Biochemist: Which surface of this bacterial DUF1285 domain-containing protein does the nanobody cover?

The target: MTGAGAREGSDPPAGPRREPEPASPRDDASRTPRPPPREDAPPRAPGPPPLRPFGLVLHRDGRWTHEGQPILHPRLRAAFDRGVRWLPDERKYVVQLGRFRGEIEVEEAAFFVRAVDAARGELALSDGSREPLDPATLATSPHDGALLCRVKRDLAPGGLPARFTHAAQAELLASVEDDPDGPHLLLANTRHAVFRMGSDPAV

The starting nanobody: EVQLVESGGGLVQPGRSLTLSCAASGFTVSDYFMGWYRQAPGKQRELVAAIYISFTIYADSVKGRFTISRDNAKNSIYLQMNSLRPEDTALYYCAADDEGEFKIYWGQGTQVTVSS

A model of the two together, with the target as the first chain:
């Protein structure tokens, strides 16, 4: 049995001594962080590096890997989920963390529907946003039959794919009612026929 | 008061190693996207390496030679630079990217010069 949880000790010893400390007082004044001398010139900061693949992959089931290794830390996964962006001019997905961003590979959908509010007809997406569901965009994944829809129409004509989680799919399907004319989906007090869903969103 | 203080720069011969340190105060490094940038004369400042939680990235030109690390107990990040080349000569900056305020804090920089 391994019980070894060795805490890592302190660590890198390296420290040379410190350098001369600055003599700055911090009386009260600004608590606003004092920015370093920055140039307004373009330095901006290296703005984001040129877009290139980071080896970051968003898989069909919502998992992330980096250079083939799973990203397991929950806070990091949440930050990546919130950081997914579509760049219309480059037609690429990136993850943005603050001012850094890098191109990612997306297996099927870069957004995931995590919840459905049927009374309002709204989706809660993996990036923390909410928007109305367009039922005409409902489809099934050709890979495993999961529900898909299209979101973010302001960023791309026809929208971008989003894949339902099992829980969100169950919430949506709980609003389906059987009528003599066939099943209908009730969203925001409006009925929509569900047998029109296709299996192949054009992405 | 947020401060980032780099140290560890110097003059070294090609092929040697150097470790840069960046001590942070006024915030917790593990909560920020932390990075090392460098600017050579006449060039734009570029990202060398960054760390956020357990995620690290490196510029292609340094991958395999440089390693970024973080010591949460000392509230510091480090850049281990191995197999240094003359083109690594630059002023190296530590930076902290505050996602919530869309703001980057920069240190003053530490010079690394790789020369015969």
């Amino acid at each position: 049995m391994t019980g070894a949880g060795a805490r890592e000790g302190s660590d890198p010893p390296a420290g040379p001594r410190r350098e001369p400390e600055p003599a700055s007082p911090r009386d009260d004044a600004s608590r606003t962080p004092r920015p370093p001398p920055r140039e307004d010139a373009p330095p901006r900061a290296p703005g984001p590096p040129p877009l290139r693949p980071f080896g970051l992959v968003l898989h069909r089931d919502g998992r992330w890997t980096h250079e083939g290794q799973p990203i397991l830390h929950p806070r990091l996964r949440a930050a990546f989920d919130r950081g997914v962006r579509w760049l219309p001019d480059e037609r690429k997905y990136v993850v943005q963390l603050g001012r850094f961003r890098g191109e990612i590979e997306v297996e099927e959908a870069a957004f995931f529907v995590r919840a459905v509010d049927a009374a309002r007809g709204e989706l809660a997406l993996s990036d923390g946003s909410r928007e109305p569901l367009d039922p005409a965009t409902l489809a099934t994944s050709p890979h495993d039959g999961a529900l898909l829809c299209r979101v973010k129409r302001d960023l791309a004509p026809g929208g971008l794919p989003a894949r339902f989680t099992h829980a969100a799919q169950a919430e949506l399907l709980a609003s389906v009612e059987d009528d003599p004319d066939g099943p209908h989906l009730l969203l925001a007090n409006t009925r929509h026929a569900v047998f029109r869903m296709g299996s192949d969103p054009a992405v | 008061e947020v401060q980032l203080v780099e140290s560890g720069g110097g003059l070294v011969q090609p092929g040697r190693s150097l470790t840069l340190s960046c001590a942070a105060s006024g915030f917790t490094v593990s909560d920020y996207f932390m990075g090392w940038y460098r600017q050579a004369p006449g060039k734009q400042r570029e990202l060398v390496a960054a760390i956020y939680i357990s995620f690290t990235i490196y510029a292609d030109s340094v991958k395999g030679r440089f390693t970024i690390s973080r010591d949460n107990a000392k509230n510091s990040i480090y850049l281990q630079m191995n197999s240094l080349r003359p083109e690594d000569t630059a002023l190296y900056y530590c930076a902290a990217d505050d996602e919530g305020e869309f703001k980057i804090y920069w240190g003053q920089g530490t010079q690394v010069t790789v020369s015969s």

Structural biologist: Mainly a hydrophobic patch of target Phe54, Leu76, Phe80, Leu97 and Phe100, with His66, His73, Arg75 and Arg99 alongside. Numbering is sequential along each chain, with no antibody scheme. All structures and binding effects here are computed, not measured.

Biochemist: Call the best design so far the template. What does Y58D do in CDR2, where Tyr58 has no lasting target contact?

Structural biologist: The variant ranks about level, so the template stays. Asp58 makes a backbone hydrogen bond with target Arg52 in a shifted pose, without evident benefit.

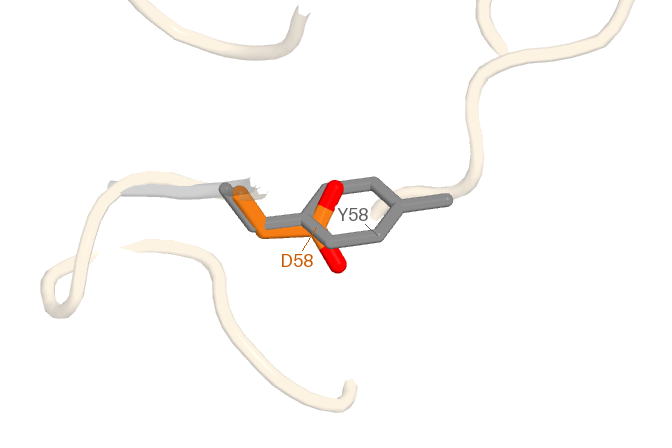
Y58D, with the old side chain gray and the new orange; target residues, blue in close-ups, are too distant to appear here. Here and below, any dashes link polar atoms that lie close in one sampled model; some don't hold up in repeat predictions, and the text doesn't count them.

Biochemist: Binder Phe55, also in CDR2, rests against target Phe54, His66, Leu76, Phe80 and Leu97. What about F55R?

Structural biologist: It is predicted to impair binding severely. The nanobody cannot be placed reliably, probably because a charge is costly to bury among such nonpolar neighbours.

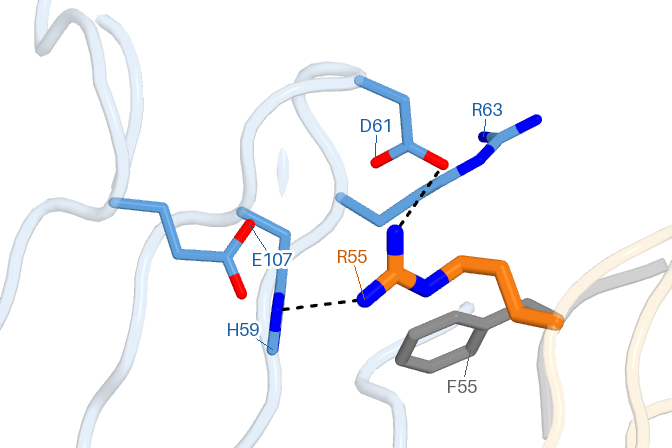
F55R, with target His59, Asp61, Arg63 and Glu107.

Biochemist: And F55L, replacing that same ring?

Structural biologist: It ranks far higher and becomes the template. Leu55 keeps target His66, Leu76 and Phe80. As the pose adjusts, binder Tyr52 reaches target Leu97 and binder Phe102 meets target Arg99, while binder Arg45 leaves target Pro46. A smaller hydrophobic side chain may let its neighbours settle closer.

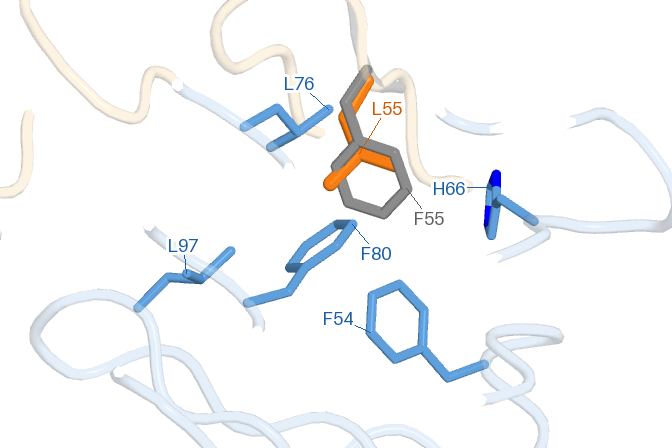
F55L, with target Phe54, His66, Leu76, Phe80 and Leu97.

Biochemist: Tyr52 in CDR2 now lies against target Leu76 and Leu97. How does Y52W fare?

Structural biologist: It comes out behind in the prediction. Trp52 keeps both contacts and adds target Ala79, but the nanobody moves, suggesting that the larger ring fits awkwardly.

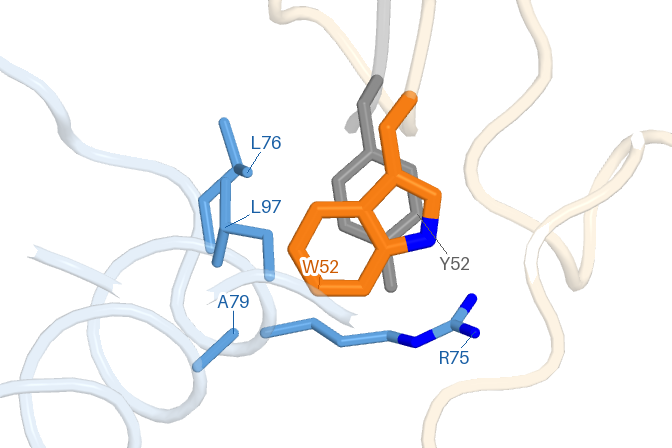
Y52W, with target Arg75, Leu76, Ala79 and Leu97.

Biochemist: What about Y52L at that spot?

Structural biologist: The modelled interaction gets much weaker. Leu52 only grazes the two target leucines, in a different pose. Tyrosine seems to offer reach and a flat face without tryptophan's bulk.

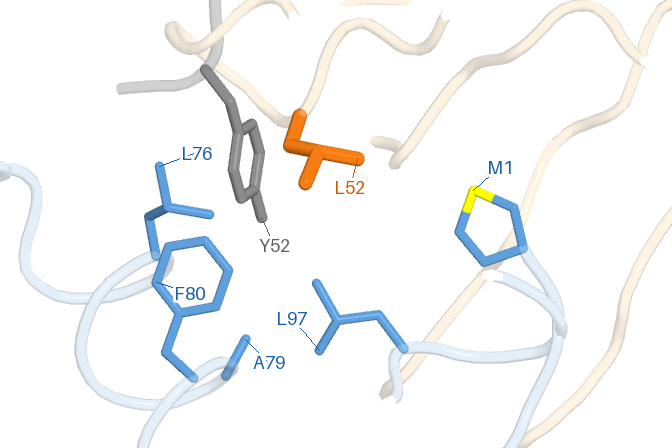
Y52L, with target Met1, Leu76, Ala79, Phe80 and Leu97.

Biochemist: Ser54 in CDR2 brushes target His73 and Leu76. What does S54T do?

Structural biologist: This variant is expected to be a stronger binder, so the template now carries F55L and S54T. Thr54 sits against target His73, plausibly through its extra methyl group, though the pose also changes.

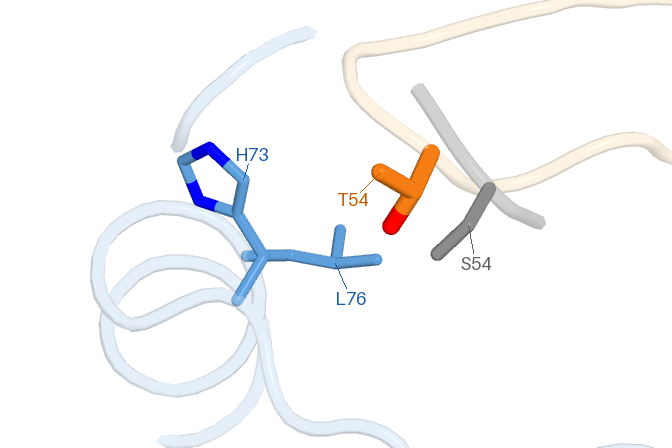
S54T, with target His73 and Leu76.

Biochemist: In CDR3, Asp97 touches target Gly98 and hydrogen-bonds to the backbone of target Arg99. What happens with D97W?

Structural biologist: It ranks far lower. Trp97 leans on target Arg99, but the hydrogen bond is gone. A bulky ring probably cannot replace a small acceptor next to the backbone.

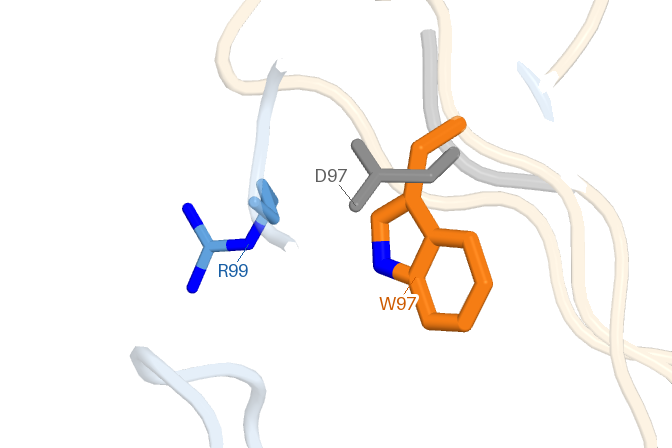
D97W, with target Arg99.

Biochemist: And T56I in CDR2, where Thr56 skims target His66?

Structural biologist: The ranking hardly moves, and the swap is not kept. Ile56 is just as peripheral, and a new contact between binder Leu55 and target Phe54 brings no clear gain.

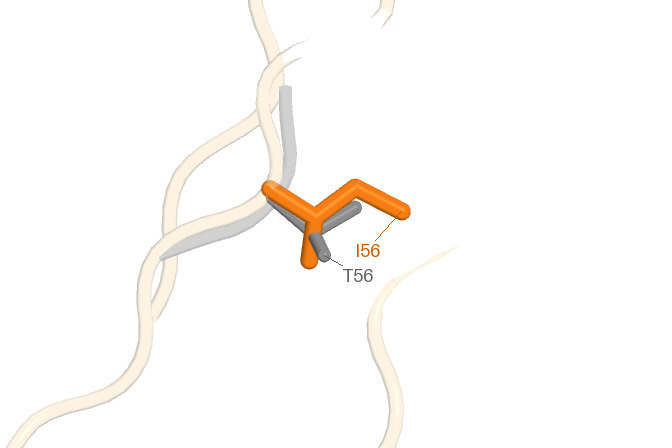
T56I, with no target residue near enough to show.

Biochemist: Ile104 in CDR3 lies against target Arg99. What about I104M?

Structural biologist: It comes out even in the prediction, so isoleucine stays. Met104 meets the same arginine despite a different pose; either nonpolar chain seems adequate.

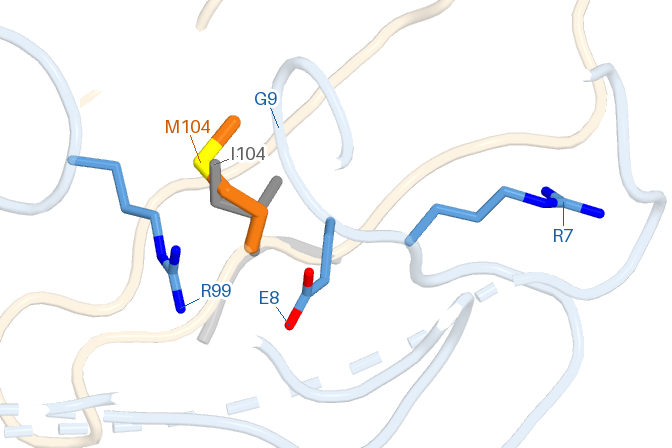
I104M, with target Arg7, Glu8, Gly9 and Arg99.

Biochemist: Phe33 in CDR1 contacts target Leu97 and Phe100. How does F33V do?

Structural biologist: It is expected to be a much weaker binder. Val33 retains only Leu97, apparently too short to span both. Binder Leu47 gains target Leu51 and binder Asp97 presses against target Arg99, without making up the loss.

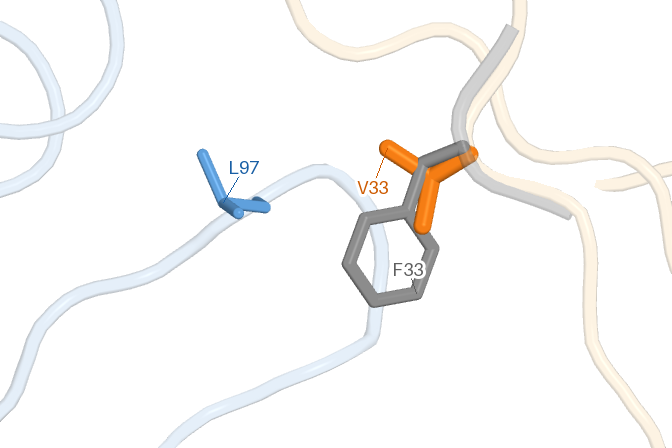
F33V, with target Leu97.

Biochemist: E101R reverses a CDR3 charge where Glu101 lightly touches target Glu21. What follows?

Structural biologist: Predicted binding is about the same, and the template stands. Arg101 finds no stable partner, which may be why the charge matters little. Binder Asp97 again gains contact with target Arg99.

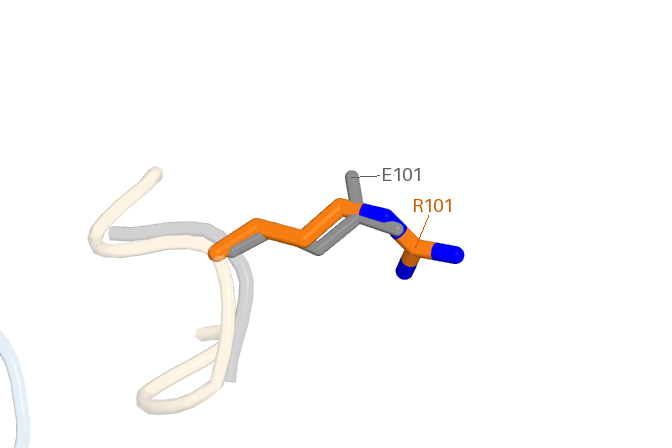
E101R, with no target residue within drawing range.

Biochemist: Back at binder Phe33, beside target Leu97 and Phe100, what does F33L do?

Structural biologist: It ranks lower. Leu33 reaches both residues, but in another pose. Leucine seems to cover more of the patch than valine while lacking the ring's broad face.

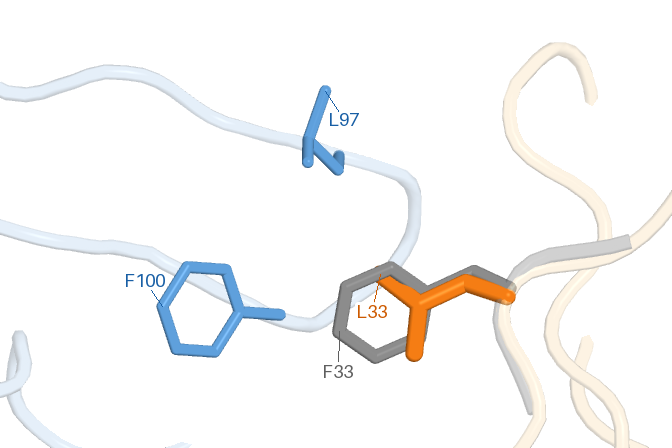
F33L, with target Leu97 and Phe100.

Biochemist: Ile53 in CDR2 nestles against target His73, Arg75 and Leu76. And I53T?

Structural biologist: That falls far behind in the prediction. Thr53 holds only His73. The lost hydrophobic contact probably outweighs a new salt bridge between binder Asp31 and target Arg75.

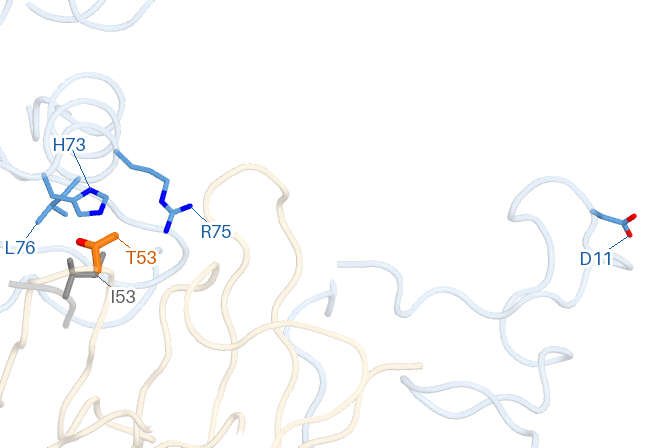
I53T, with target Asp11, His73, Arg75 and Leu76.

Biochemist: Binder Leu55 touches target His66, Leu76 and Phe80. What does L55F do, now that binder Thr54 is present?

Structural biologist: The modelled interaction weakens sharply. The ring regains target Phe54 and Leu97, and binder Asp60 forms a salt bridge with target Arg52, but binder Thr54 loses target His73. Despite touching more, phenylalanine may push the loop out of its preferred seat.

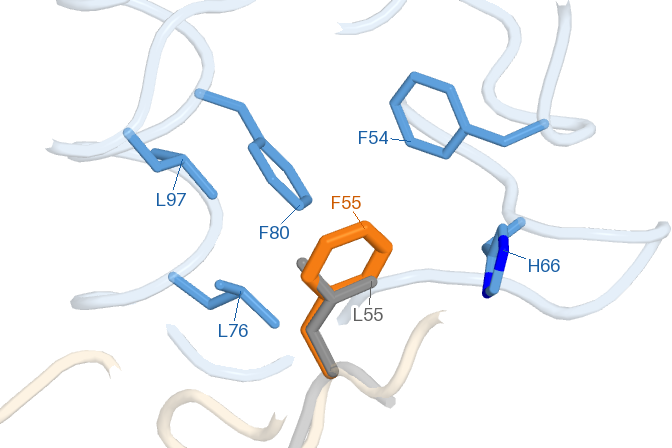
L55F, with target Phe54, His66, Leu76, Phe80 and Leu97.

Biochemist: What about D98N in CDR3, where Asp98 has no consistent target partner?

Structural biologist: It ranks alongside the template and is not adopted. The pose differs, but Asn98 also lacks a partner, so this charge appears unimportant.

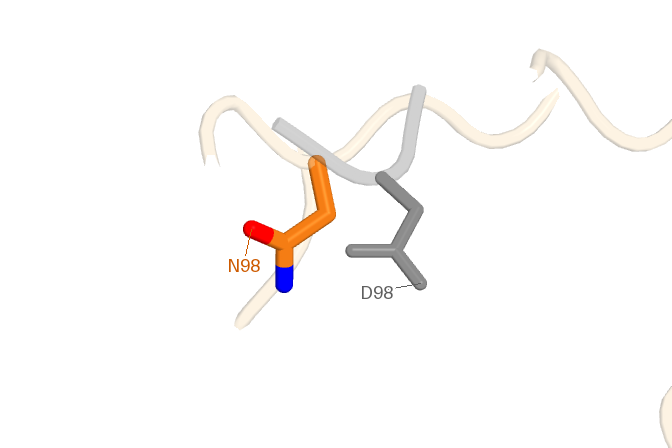
D98N, with no target residue close enough to draw.

Biochemist: And S30G in CDR1, where Ser30 just reaches target Arg75?

Structural biologist: Expected binding is essentially unchanged, so serine remains. Gly30 loses that glancing contact, which presumably contributes little.

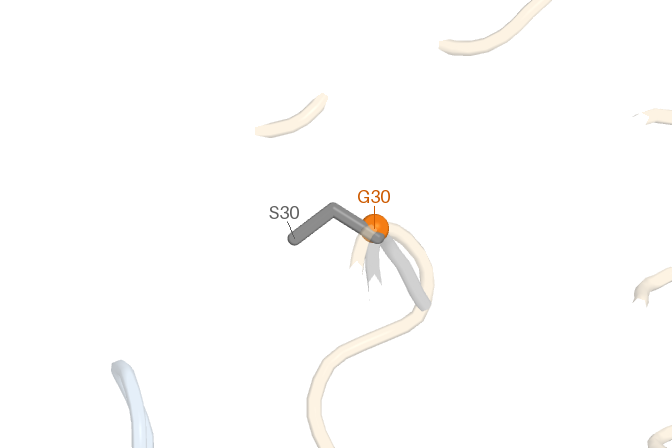
S30G, with no target residue in view.

Biochemist: How does D97M fare, replacing the binder aspartate that meets target Gly98 and the Arg99 backbone?

Structural biologist: It is predicted to impair binding greatly. No dependable pose emerges, so contacts cannot explain the result, although methionine, like tryptophan, removes the hydrogen-bonding carboxylate.

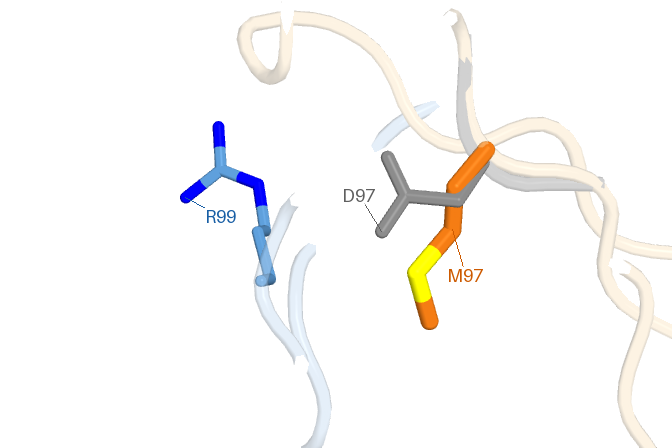
D97M, with target Arg99.

Biochemist: Which design is best overall?

Structural biologist: The one carrying F55L and S54T, which ranks far higher than the start and has a confidently predicted interface.

Its sequence: EVQLVESGGGLVQPGRSLTLSCAASGFTVSDYFMGWYRQAPGKQRELVAAIYITLTIYADSVKGRFTISRDNAKNSIYLQMNSLRPEDTALYYCAADDEGEFKIYWGQGTQVTVSS

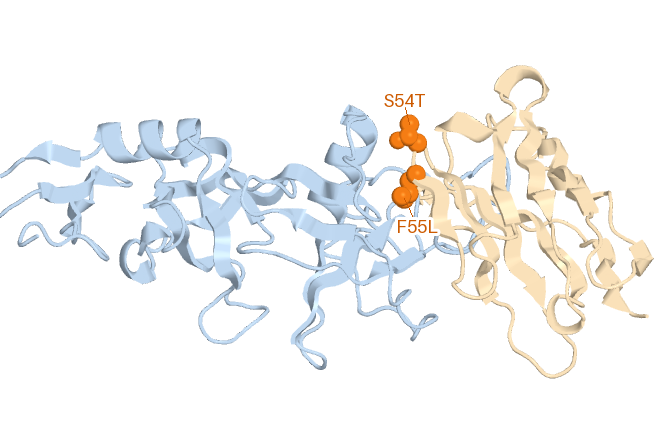
The final complex, with the target pale blue, the binder pale orange and the F55L and S54T side chains as orange spheres.

Biochemist: So what does this target want from a binder?

Structural biologist: The predictions favor a closely fitted, largely hydrophobic CDR2. That means leucine at 55 against target His66, Leu76 and Phe80, tyrosine at 52 across target Leu76 and Leu97, isoleucine at 53 along target His73, Arg75 and Leu76, and threonine at 54 beside target His73. Outside that loop, they favor phenylalanine at binder 33, spanning target Leu97 and Phe100, and aspartate at binder 97, hydrogen-bonded to the target's Arg99 backbone.

On the binder, they argue against arginine or phenylalanine at 55, tryptophan or leucine at 52, a small polar residue at 53, smaller aliphatic chains at 33 and large nonpolar ones at 97. The swaps at 30, 56, 58, 98, 101 and 104 make little difference. Side-chain size and shape at the central patch appear to matter more than simply adding contacts.